Interviewer: The target is a type II toxin-antitoxin system RelE/ParE family toxin from Lentilactobacillus kefiri: MEKYELLYTDSFANSLDTFISDWKKLKLSQKKIDQYVQKIFELVHSLEYFSDRFADVTDLYQFDQRTRRILIGRQYAIMYRVDQKSRRVYVGSLVSQTQMNFKF

The starting minibinder is: DKEEEVLTFFIPLFSKVLKKKEKSKDSKIVSIRVKPRSENFYILRATIEAKDKKGKSKRFQVILFIYFSNGKVFIYFSISEI

Computed backbone of the complex, before any changes:
């Protein structure tokens, strides 16, 4: 298996920070927040070896570059892009699954 | 201040990764931004400048996550050329 380099973007960092803040405002338990965070990084790290595993959503969201989506349960999703020439995966925004207007 | 201390702690790790990926000889931090979360999550952003023997510069973005769970520390980061 070829290993891809993971690169986090500002969009991922900002959206993750926002979601954690929102979860705290909603009074989710720290245990539940920990579970979400751990699942997010587990799925993102799987992209080192399985970068083409998840669905292409370029047309769904009208992106100008090929974009794939990891679903997290029924509530959230993580966007990512693969550069096959450089063997890099760019991890984009964390969004709710009902959200349609966001930047990568 | 505290952001600088955290970053200083991780500089050897960033340097090791850069030497494997790039032929960077030096690392130079240009900017630091840390978004502390209570005790569960920190996000550190930094720009690193590295120069080769001829004085040519390359700049890299670092995004670092430090997460505390169940008495354990989890560290996630990436380094990319700008």
């Amino acid at each position: 298996m070829e290993k891809y380099e993971l690169l986090y973007t500002d969009s991922f960092a900002n959206s993750l920070d926002t979601f954690i803040s929102d979860w705290k405002k909603l009074k989710l338990s720290q245990k539940k927040i920990d579970q979400y965070v751990q699942k997010i990084f587990e799925l993102v790290h799987s992209l080192e070896y399985f970068s083409d595993r998840f669905a292409d959503v370029t047309d769904l969201y009208q992106f100008d570059q090929r974009t794939r989506r990891i679903l997290i349960g029924r509530q959230y999703a993580i966007m990512y892009r693969v550069d096959q020439k450089s063997r890099r995966v760019y991890v984009g925004s964390l969004v709710s699954q009902t959200q349609m207007n966001f930047k990568f | 201040d505290k952001e600088e201390e955290v970053l200083t702690f991780f500089i050897p790790l960033f340097s090791k990764v850069l030497k494997k990926k790039e032929k960077s000889k030096d690392s130079k931090i240009v900017s630091i931004r840390v978004k502390p979360r209570s005790e569960n999550f920190y996000i550190l952003r930094a720009t690193i400048e590295a120069k080769d023997k001829k004085g040519k510069s390359k700049r890299f973005q670092v995004i670092l996550f430090i997460y505390f769970s169940n008495g354990k520390v989890f560290i996630y980061f990436s380094i990319s050329e700008i």

Designer: All structures and binding outcomes here are predictions, with no measurements behind them.

Interviewer: What does p.Phe41Tyr/p.Ile79Asn do to the binder?

Designer: It causes a large predicted loss. Binder Phe41, on strand 2, sits against target Leu16, Ile20, Val37 and Phe41, while Ile79 on strand 4 only grazes the target. The mutant has no reliable docked structure. Burying a hydroxyl in that greasy patch may be costly, though the asparagine could also disturb the sheet. The starting design remains the current lead.

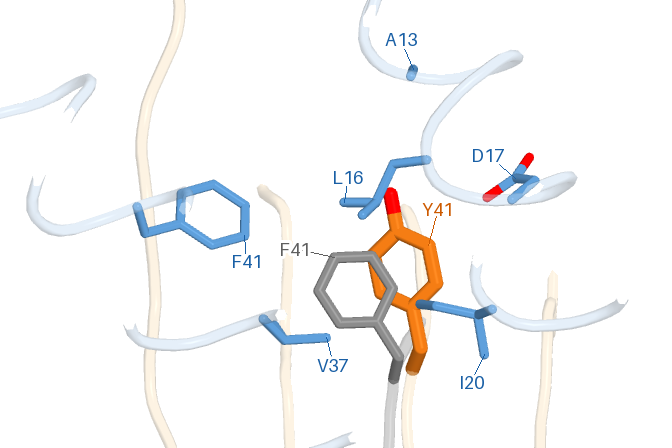
Binder p.Phe41Tyr is shown with target Ala13, Leu16, Asp17, Ile20, Val37 and Phe41, with the old side chain gray, the new orange and the target blue. These views use one predicted model apiece and draw its polar contacts as dashes; the discussion ignores those that don't recur across predictions.

Interviewer: What about p.Leu64Met, on strand 3?

Designer: Predicted binding is improved, and this becomes the current lead. Neither side chain makes lasting contact with the target. Neighboring binder Ile63 gains contact with target Asp10, but the contacts offer no clear explanation.

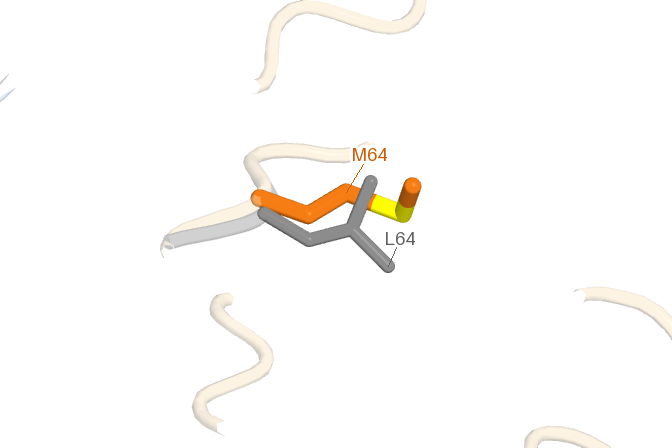
Binder p.Leu64Met is shown, with no target residue close enough to draw.

Interviewer: How does p.Arg45His/p.Phe77Leu compare?

Designer: It is inferior by the score and is dropped. On strand 2, Arg45 forms a salt bridge with target Asp10 and a hydrogen bond with target Asn14; the shorter, mostly neutral histidine keeps neither. Binder position 77 only brushes the target before and after. The binder also shifts, losing salt bridges to target Glu5 and Asp17. Losing arginine is a plausible cause, but the mutations cannot be separated.

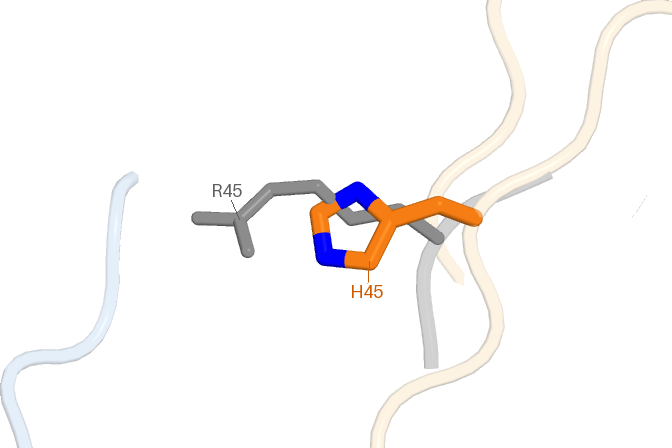
Binder p.Arg45His is shown with the old binder laid onto the new pose and no target residue near enough to draw.

Interviewer: And p.Tyr67His/p.Ser69Val, both on strand 3?

Designer: That is a predicted gain, and both join the current lead. His67 keeps tyrosine's contacts with target Asp34 and Val37, including the hydrogen bond to the aspartate side chain, but loses the one to its backbone. Where Ser69 hardly reaches target Gln38, valine rests against both Gln38 and Asp34. That added packing may help, although neither mutation can take sole credit.

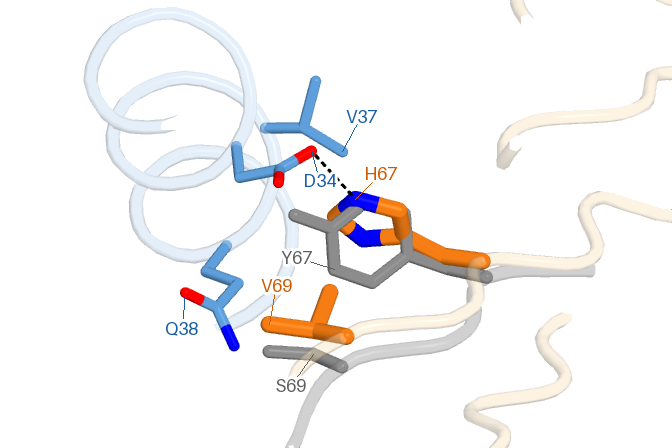
Binder p.Tyr67His/p.Ser69Val is shown with target Asp34, Val37 and Gln38.

Interviewer: What happens with p.Asn40Lys/p.Ser78Glu?

Designer: Predicted binding is sharply reduced, so neither is kept. The binder's loop residue Asn40 hydrogen-bonds to target Gln30 and Asp34, and lysine loses both bonds. On strand 4, Glu78 still lies against target Leu7 and Tyr8 but lacks serine's hydrogen bond to the Tyr8 backbone. Binder Lys21 also loses its salt bridge with target Glu5. Short, neutral polar side chains may fit these sites better.

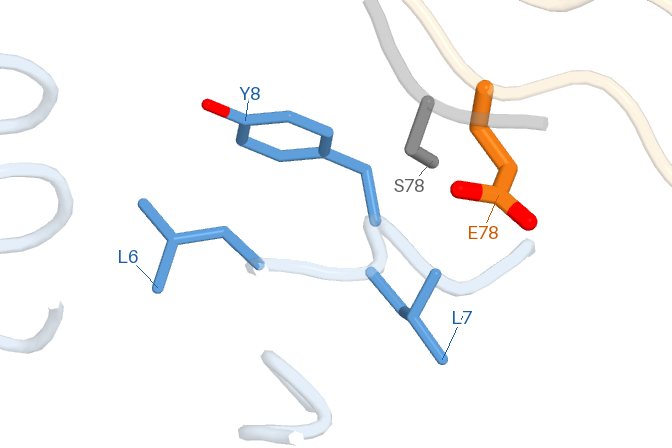
Binder p.Ser78Glu is shown with target Leu6, Leu7 and Tyr8.

Interviewer: How does p.Tyr76Ala/p.Phe77Val fare, on strand 4?

Designer: It is inferior by the score, and the current lead stands. Binder Tyr76 covers target Tyr8, Phe41 and His45, while alanine reaches only the first two. Position 77 skims target Tyr8 either way. The cost could come from reduced packing, or from binder Phe77 having a role in supporting the fold.

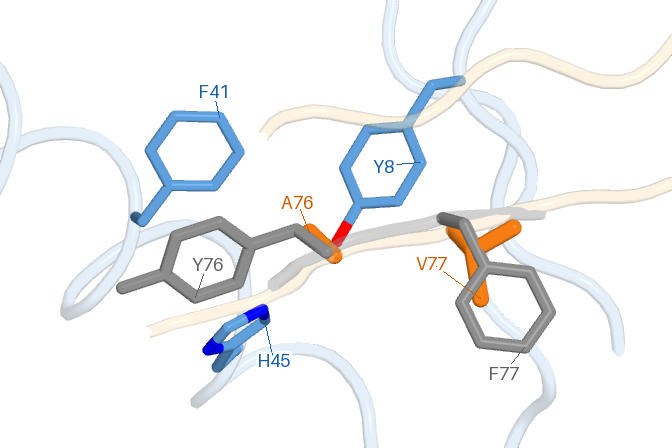
Binder p.Tyr76Ala/p.Phe77Val is shown with target Tyr8, Phe41 and His45.

Interviewer: What of p.Lys35Asn/p.Val69Leu?

Designer: Predicted binding is essentially unchanged, and neither is adopted. Strand 1 loses the salt bridge from Lys35 to target Asp17, while Leu69 meets target Asp34 and Gln38 as valine does. The bridge seems dispensable, unless leucine compensates for it.

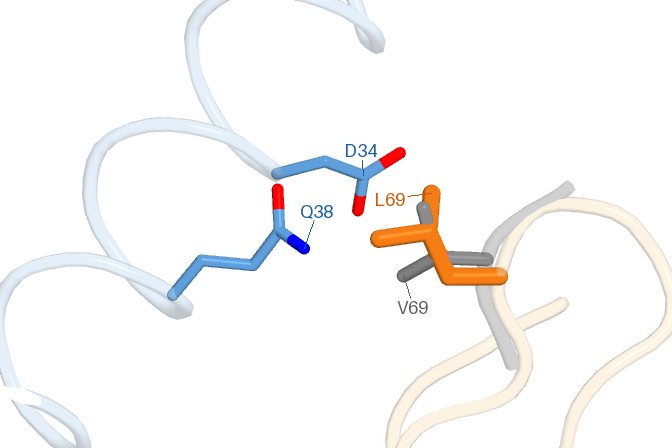
Binder p.Val69Leu is shown with target Asp34 and Gln38.

Interviewer: And p.Lys35Arg/p.Ser78Asp?

Designer: This mutant brings a predicted loss and is set aside. Arginine keeps the positive charge but not the bridge to target Asp17. Asp78 preserves serine's contacts, including the bond to the target's Tyr8 backbone, yet binder Asn40 and Gln61 lose hydrogen bonds to target Gln30 and Asp10, respectively. A carboxylate may be unwelcome beside target Leu7 and Tyr8, though neither acidic substitution appears alone.

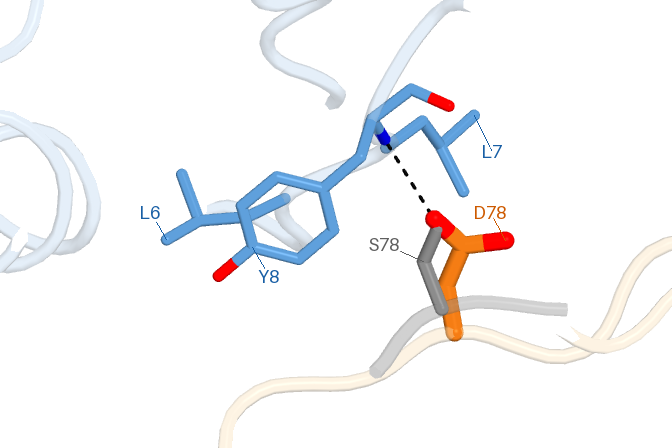
Binder p.Ser78Asp is shown with target Leu6, Leu7 and Tyr8.

Interviewer: Where does p.Lys35Leu/p.His67Leu land?

Designer: About level by the score, so the current lead stays. The bridge from position 35 to target Asp17 disappears again. Leu67 gives up the hydrogen bond to target Asp34 and nestles against target Val37, Gln38 and Phe41, suggesting that nonpolar packing can replace that bond.

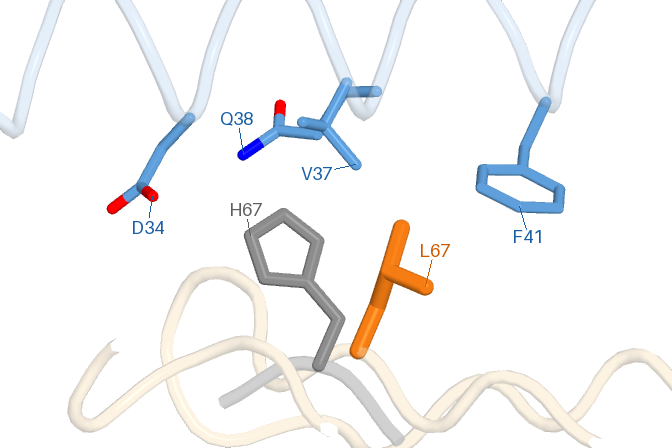
Binder p.His67Leu is shown with target Asp34, Val37, Gln38 and Phe41.

Interviewer: What does p.Arg45Met/p.His67Asn give?

Designer: Predicted binding is reduced, and both are discarded. Met45 touches target Asp10 and Ala13 but cannot supply arginine's salt bridge or its bond to target Asn14. The smaller Asn67 loses target Asp34 and scarcely reaches Val37. Either loss of polar contacts could contribute.

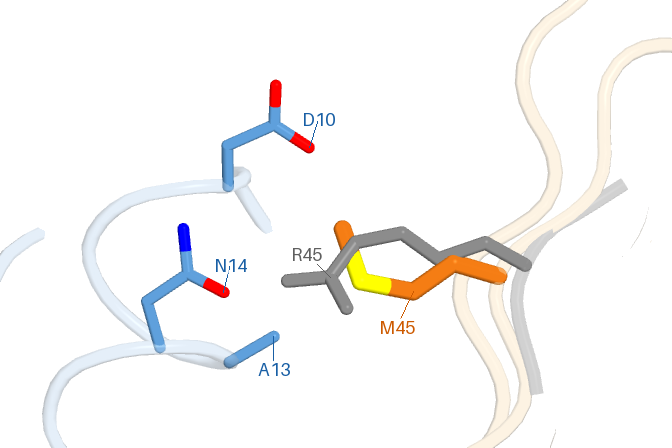
Binder p.Arg45Met is shown with target Asp10, Ala13 and Asn14.

Interviewer: How about p.Arg37Tyr/p.Phe65Tyr?

Designer: It is far inferior by the score and goes no further. In the current lead, Arg37 on strand 1 pairs with target Asp17, and Phe65 on strand 3 sits among target Tyr8, Phe12, Ala13, Leu16 and Phe41. The mutant cannot be placed with confidence. I suspect that this hydrophobic pocket tolerates a hydroxyl poorly, but tyrosine at 37 may also interfere.

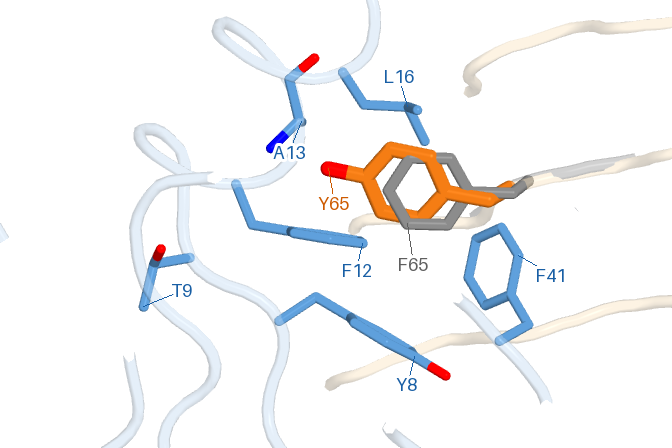
Binder p.Phe65Tyr, laid onto the earlier design's pose, is shown with target Tyr8, Thr9, Phe12, Ala13, Leu16 and Phe41.

Interviewer: And p.Ile63Ser/p.His67Lys?

Designer: A large predicted loss follows, so neither carries forward. Binder Ile63 ordinarily leans on target Tyr8 and Thr9, and His67 on target Asp34 and Val37. The mutant's placement is too uncertain to assign contacts. Serine offers less nonpolar surface and lysine replaces a compact ring with a flexible charge, so either could undermine strand 3's fit.

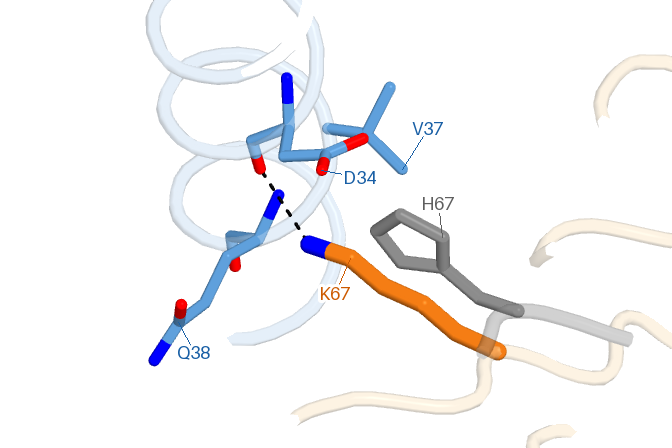
Binder p.His67Lys is shown with target Asp34, Val37 and Gln38.

Interviewer: What does p.Phe65Ala do by itself?

Designer: Predicted binding is greatly reduced, and Phe65 stays. A methyl group replaces the ring that fills the pocket around target Tyr8, Phe12 and Leu16, and no dependable complex emerges. This single mutation pins the effect on position 65, which probably serves as a hydrophobic anchor.

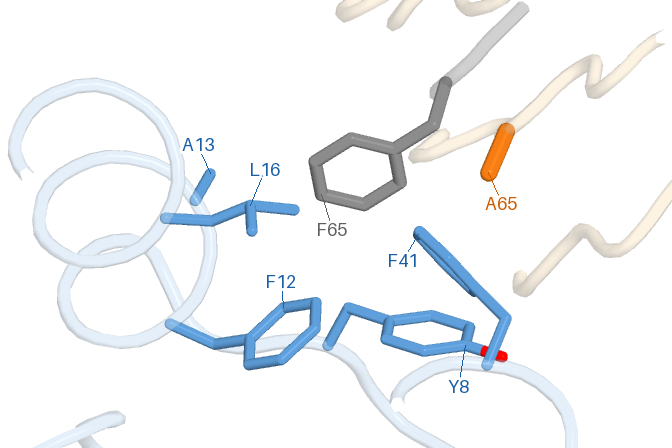
Binder p.Phe65Ala is shown with target Tyr8, Phe12, Ala13, Leu16 and Phe41.

Interviewer: And p.Phe74Gln, on strand 4?

Designer: There is no clear predicted gain or loss, and it is not retained. Both side chains merely brush target Gln38. A phenylalanine at the rim apparently matters much less than one filling a pocket.

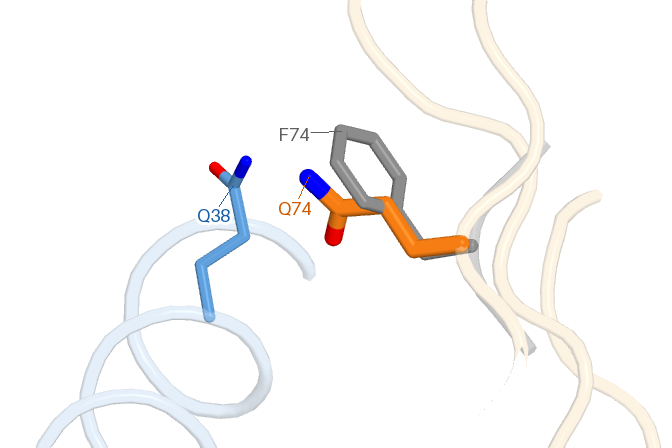
Binder p.Phe74Gln is shown with target Gln38.

Interviewer: What comes of p.Tyr76His?

Designer: Predicted binding is about the same, so tyrosine remains. Histidine keeps the packing against target Tyr8 and Phe41 and hydrogen-bonds to target His45, which tyrosine simply rests against. The new bond brings no evident net benefit.

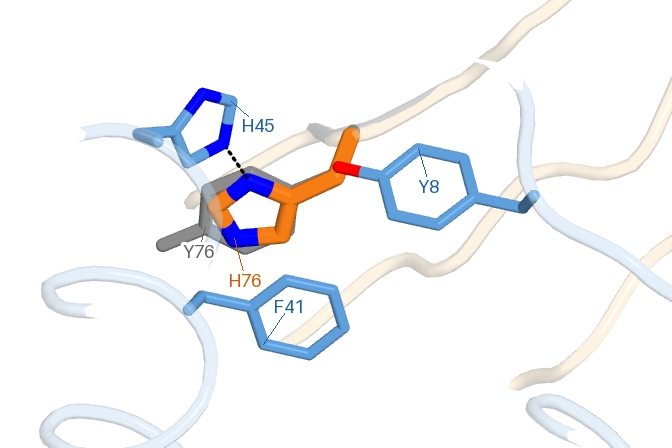
Binder p.Tyr76His is shown with target Tyr8, Phe41 and His45.

Interviewer: How does p.Phe41Leu/p.Ser78Tyr turn out?

Designer: By the score it is far inferior, and it is dropped. No trustworthy arrangement emerges, so the cause is uncertain. Leucine may underfill the patch that binder Phe41 covers around target Leu16, Ile20 and Val37, while tyrosine may crowd the spot where Ser78 bonds to the target backbone.

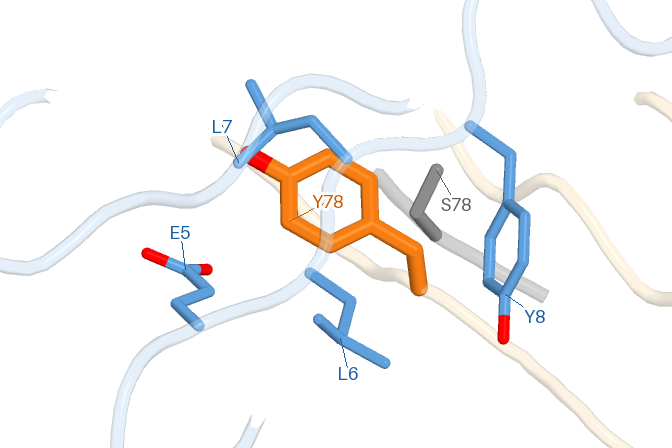
Binder p.Ser78Tyr is shown with target Glu5, Leu6, Leu7 and Tyr8.

Interviewer: What about p.Arg37Thr/p.Ile66Val?

Designer: This mutant is superior by the score and becomes the current lead. Thr37 gives up arginine's salt bridge with target Asp17 but still touches that residue and adds target Ile20. Position 66, on strand 3, has no persistent target contact either way. Binder Ile43 also gains contact with target Ala13. A compact, branched threonine may allow a snugger fit, though Val66 could contribute indirectly.

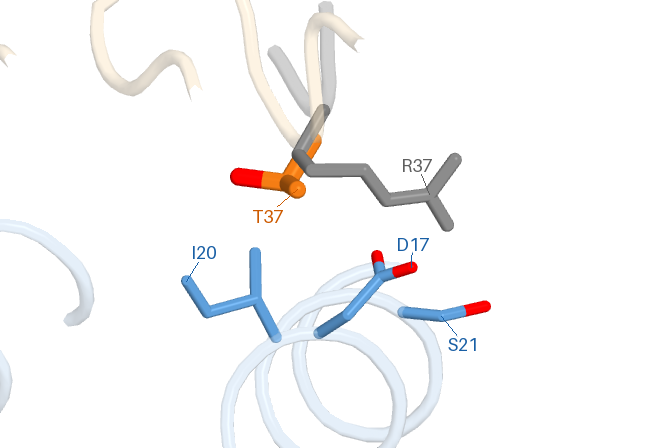
Binder p.Arg37Thr is shown with target Asp17, Ile20 and Ser21.

Interviewer: And p.Ser38Ala/p.Tyr76Pro?

Designer: Predicted binding is effectively unchanged, so neither is taken up. On strand 1, alanine loses Ser38's hydrogen bond to target Gln30, while binder Asn40 regains one to that residue. Pro76 loses target His45 but still meets target Tyr8 and Phe41, suggesting that an aromatic ring is optional here.

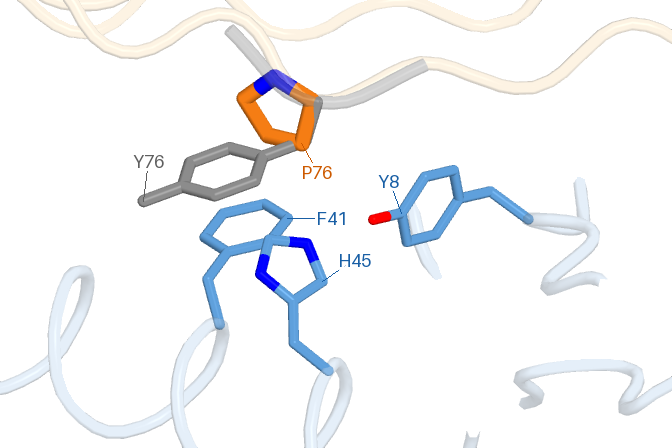
Binder p.Tyr76Pro is shown with target Tyr8, Phe41 and His45.

Interviewer: What does p.Leu7Thr/p.Ile29Val do?

Designer: It roughly ties by the score, leaving the current lead in place. Binder positions 7, on helix 1, and 29, on strand 1, make no sustained target contact before or after, which fits the neutral result.

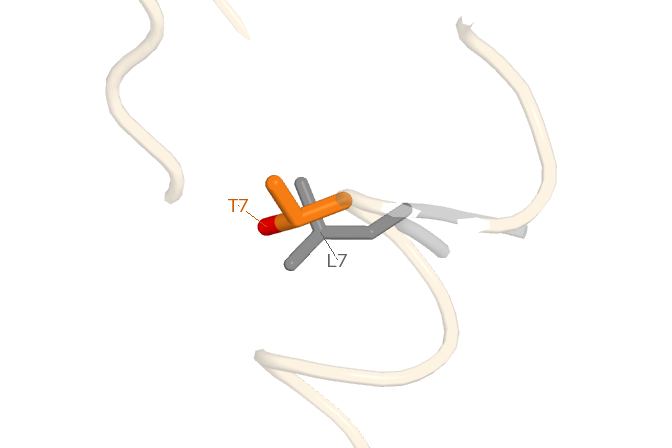
Binder p.Leu7Thr is shown, with no target residue close enough to draw.

Interviewer: Which design is best overall?

Designer: The one carrying p.Arg37Thr/p.Leu64Met/p.Ile66Val/p.Tyr67His/p.Ser69Val. It is far superior to the start by the score, and its interface is predicted with confidence. Its sequence is: DKEEEVLTFFIPLFSKVLKKKEKSKDSKIVSIRVKPTSENFYILRATIEAKDKKGKSKRFQVIMFVHFVNGKVFIYFSISEI

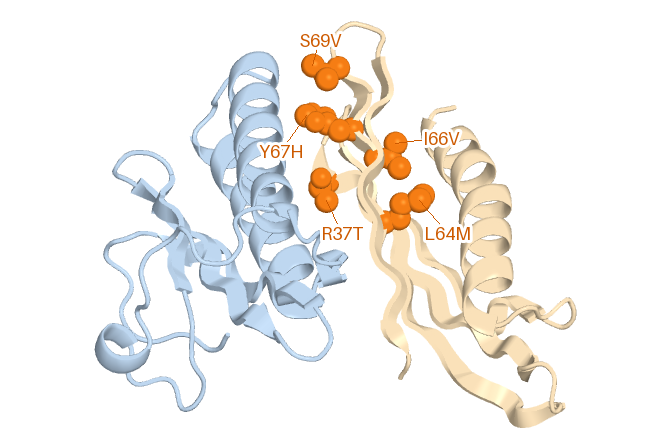
The whole final complex is shown with the target pale blue, the binder pale orange and side chains that differ from the start as orange spheres.

Interviewer: So what does this target want from a binder?

Designer: The predictions favor a sheet that presents a hydrophobic center to the target's helices. Binder Phe65 has the clearest support, filling the pocket around target Tyr8, Phe12 and Leu16. Binder Phe41 and Ile63 appear to extend that surface, though their evidence comes from paired mutations.

Around that center, they favor binder Arg45 facing target Asp10 and Asn14, a small, neutral Ser78 against the target's Tyr8 backbone, and Asn40 near target Asp34. Compact Thr37 and Val69 accompany gains, as do Met64 and Val66 away from the interface. Binder position 67 accepts histidine or leucine, while 35, 74 and 76 tolerate some variety.

The predictions argue against shrinking binder Phe65 to alanine. With less certainty about the individual causes, they also disfavor adding hydroxyls to the central phenylalanines, replacing binder Arg45 or Phe77, putting asparagine or lysine at 67, and placing an acidic or bulky side chain at 78.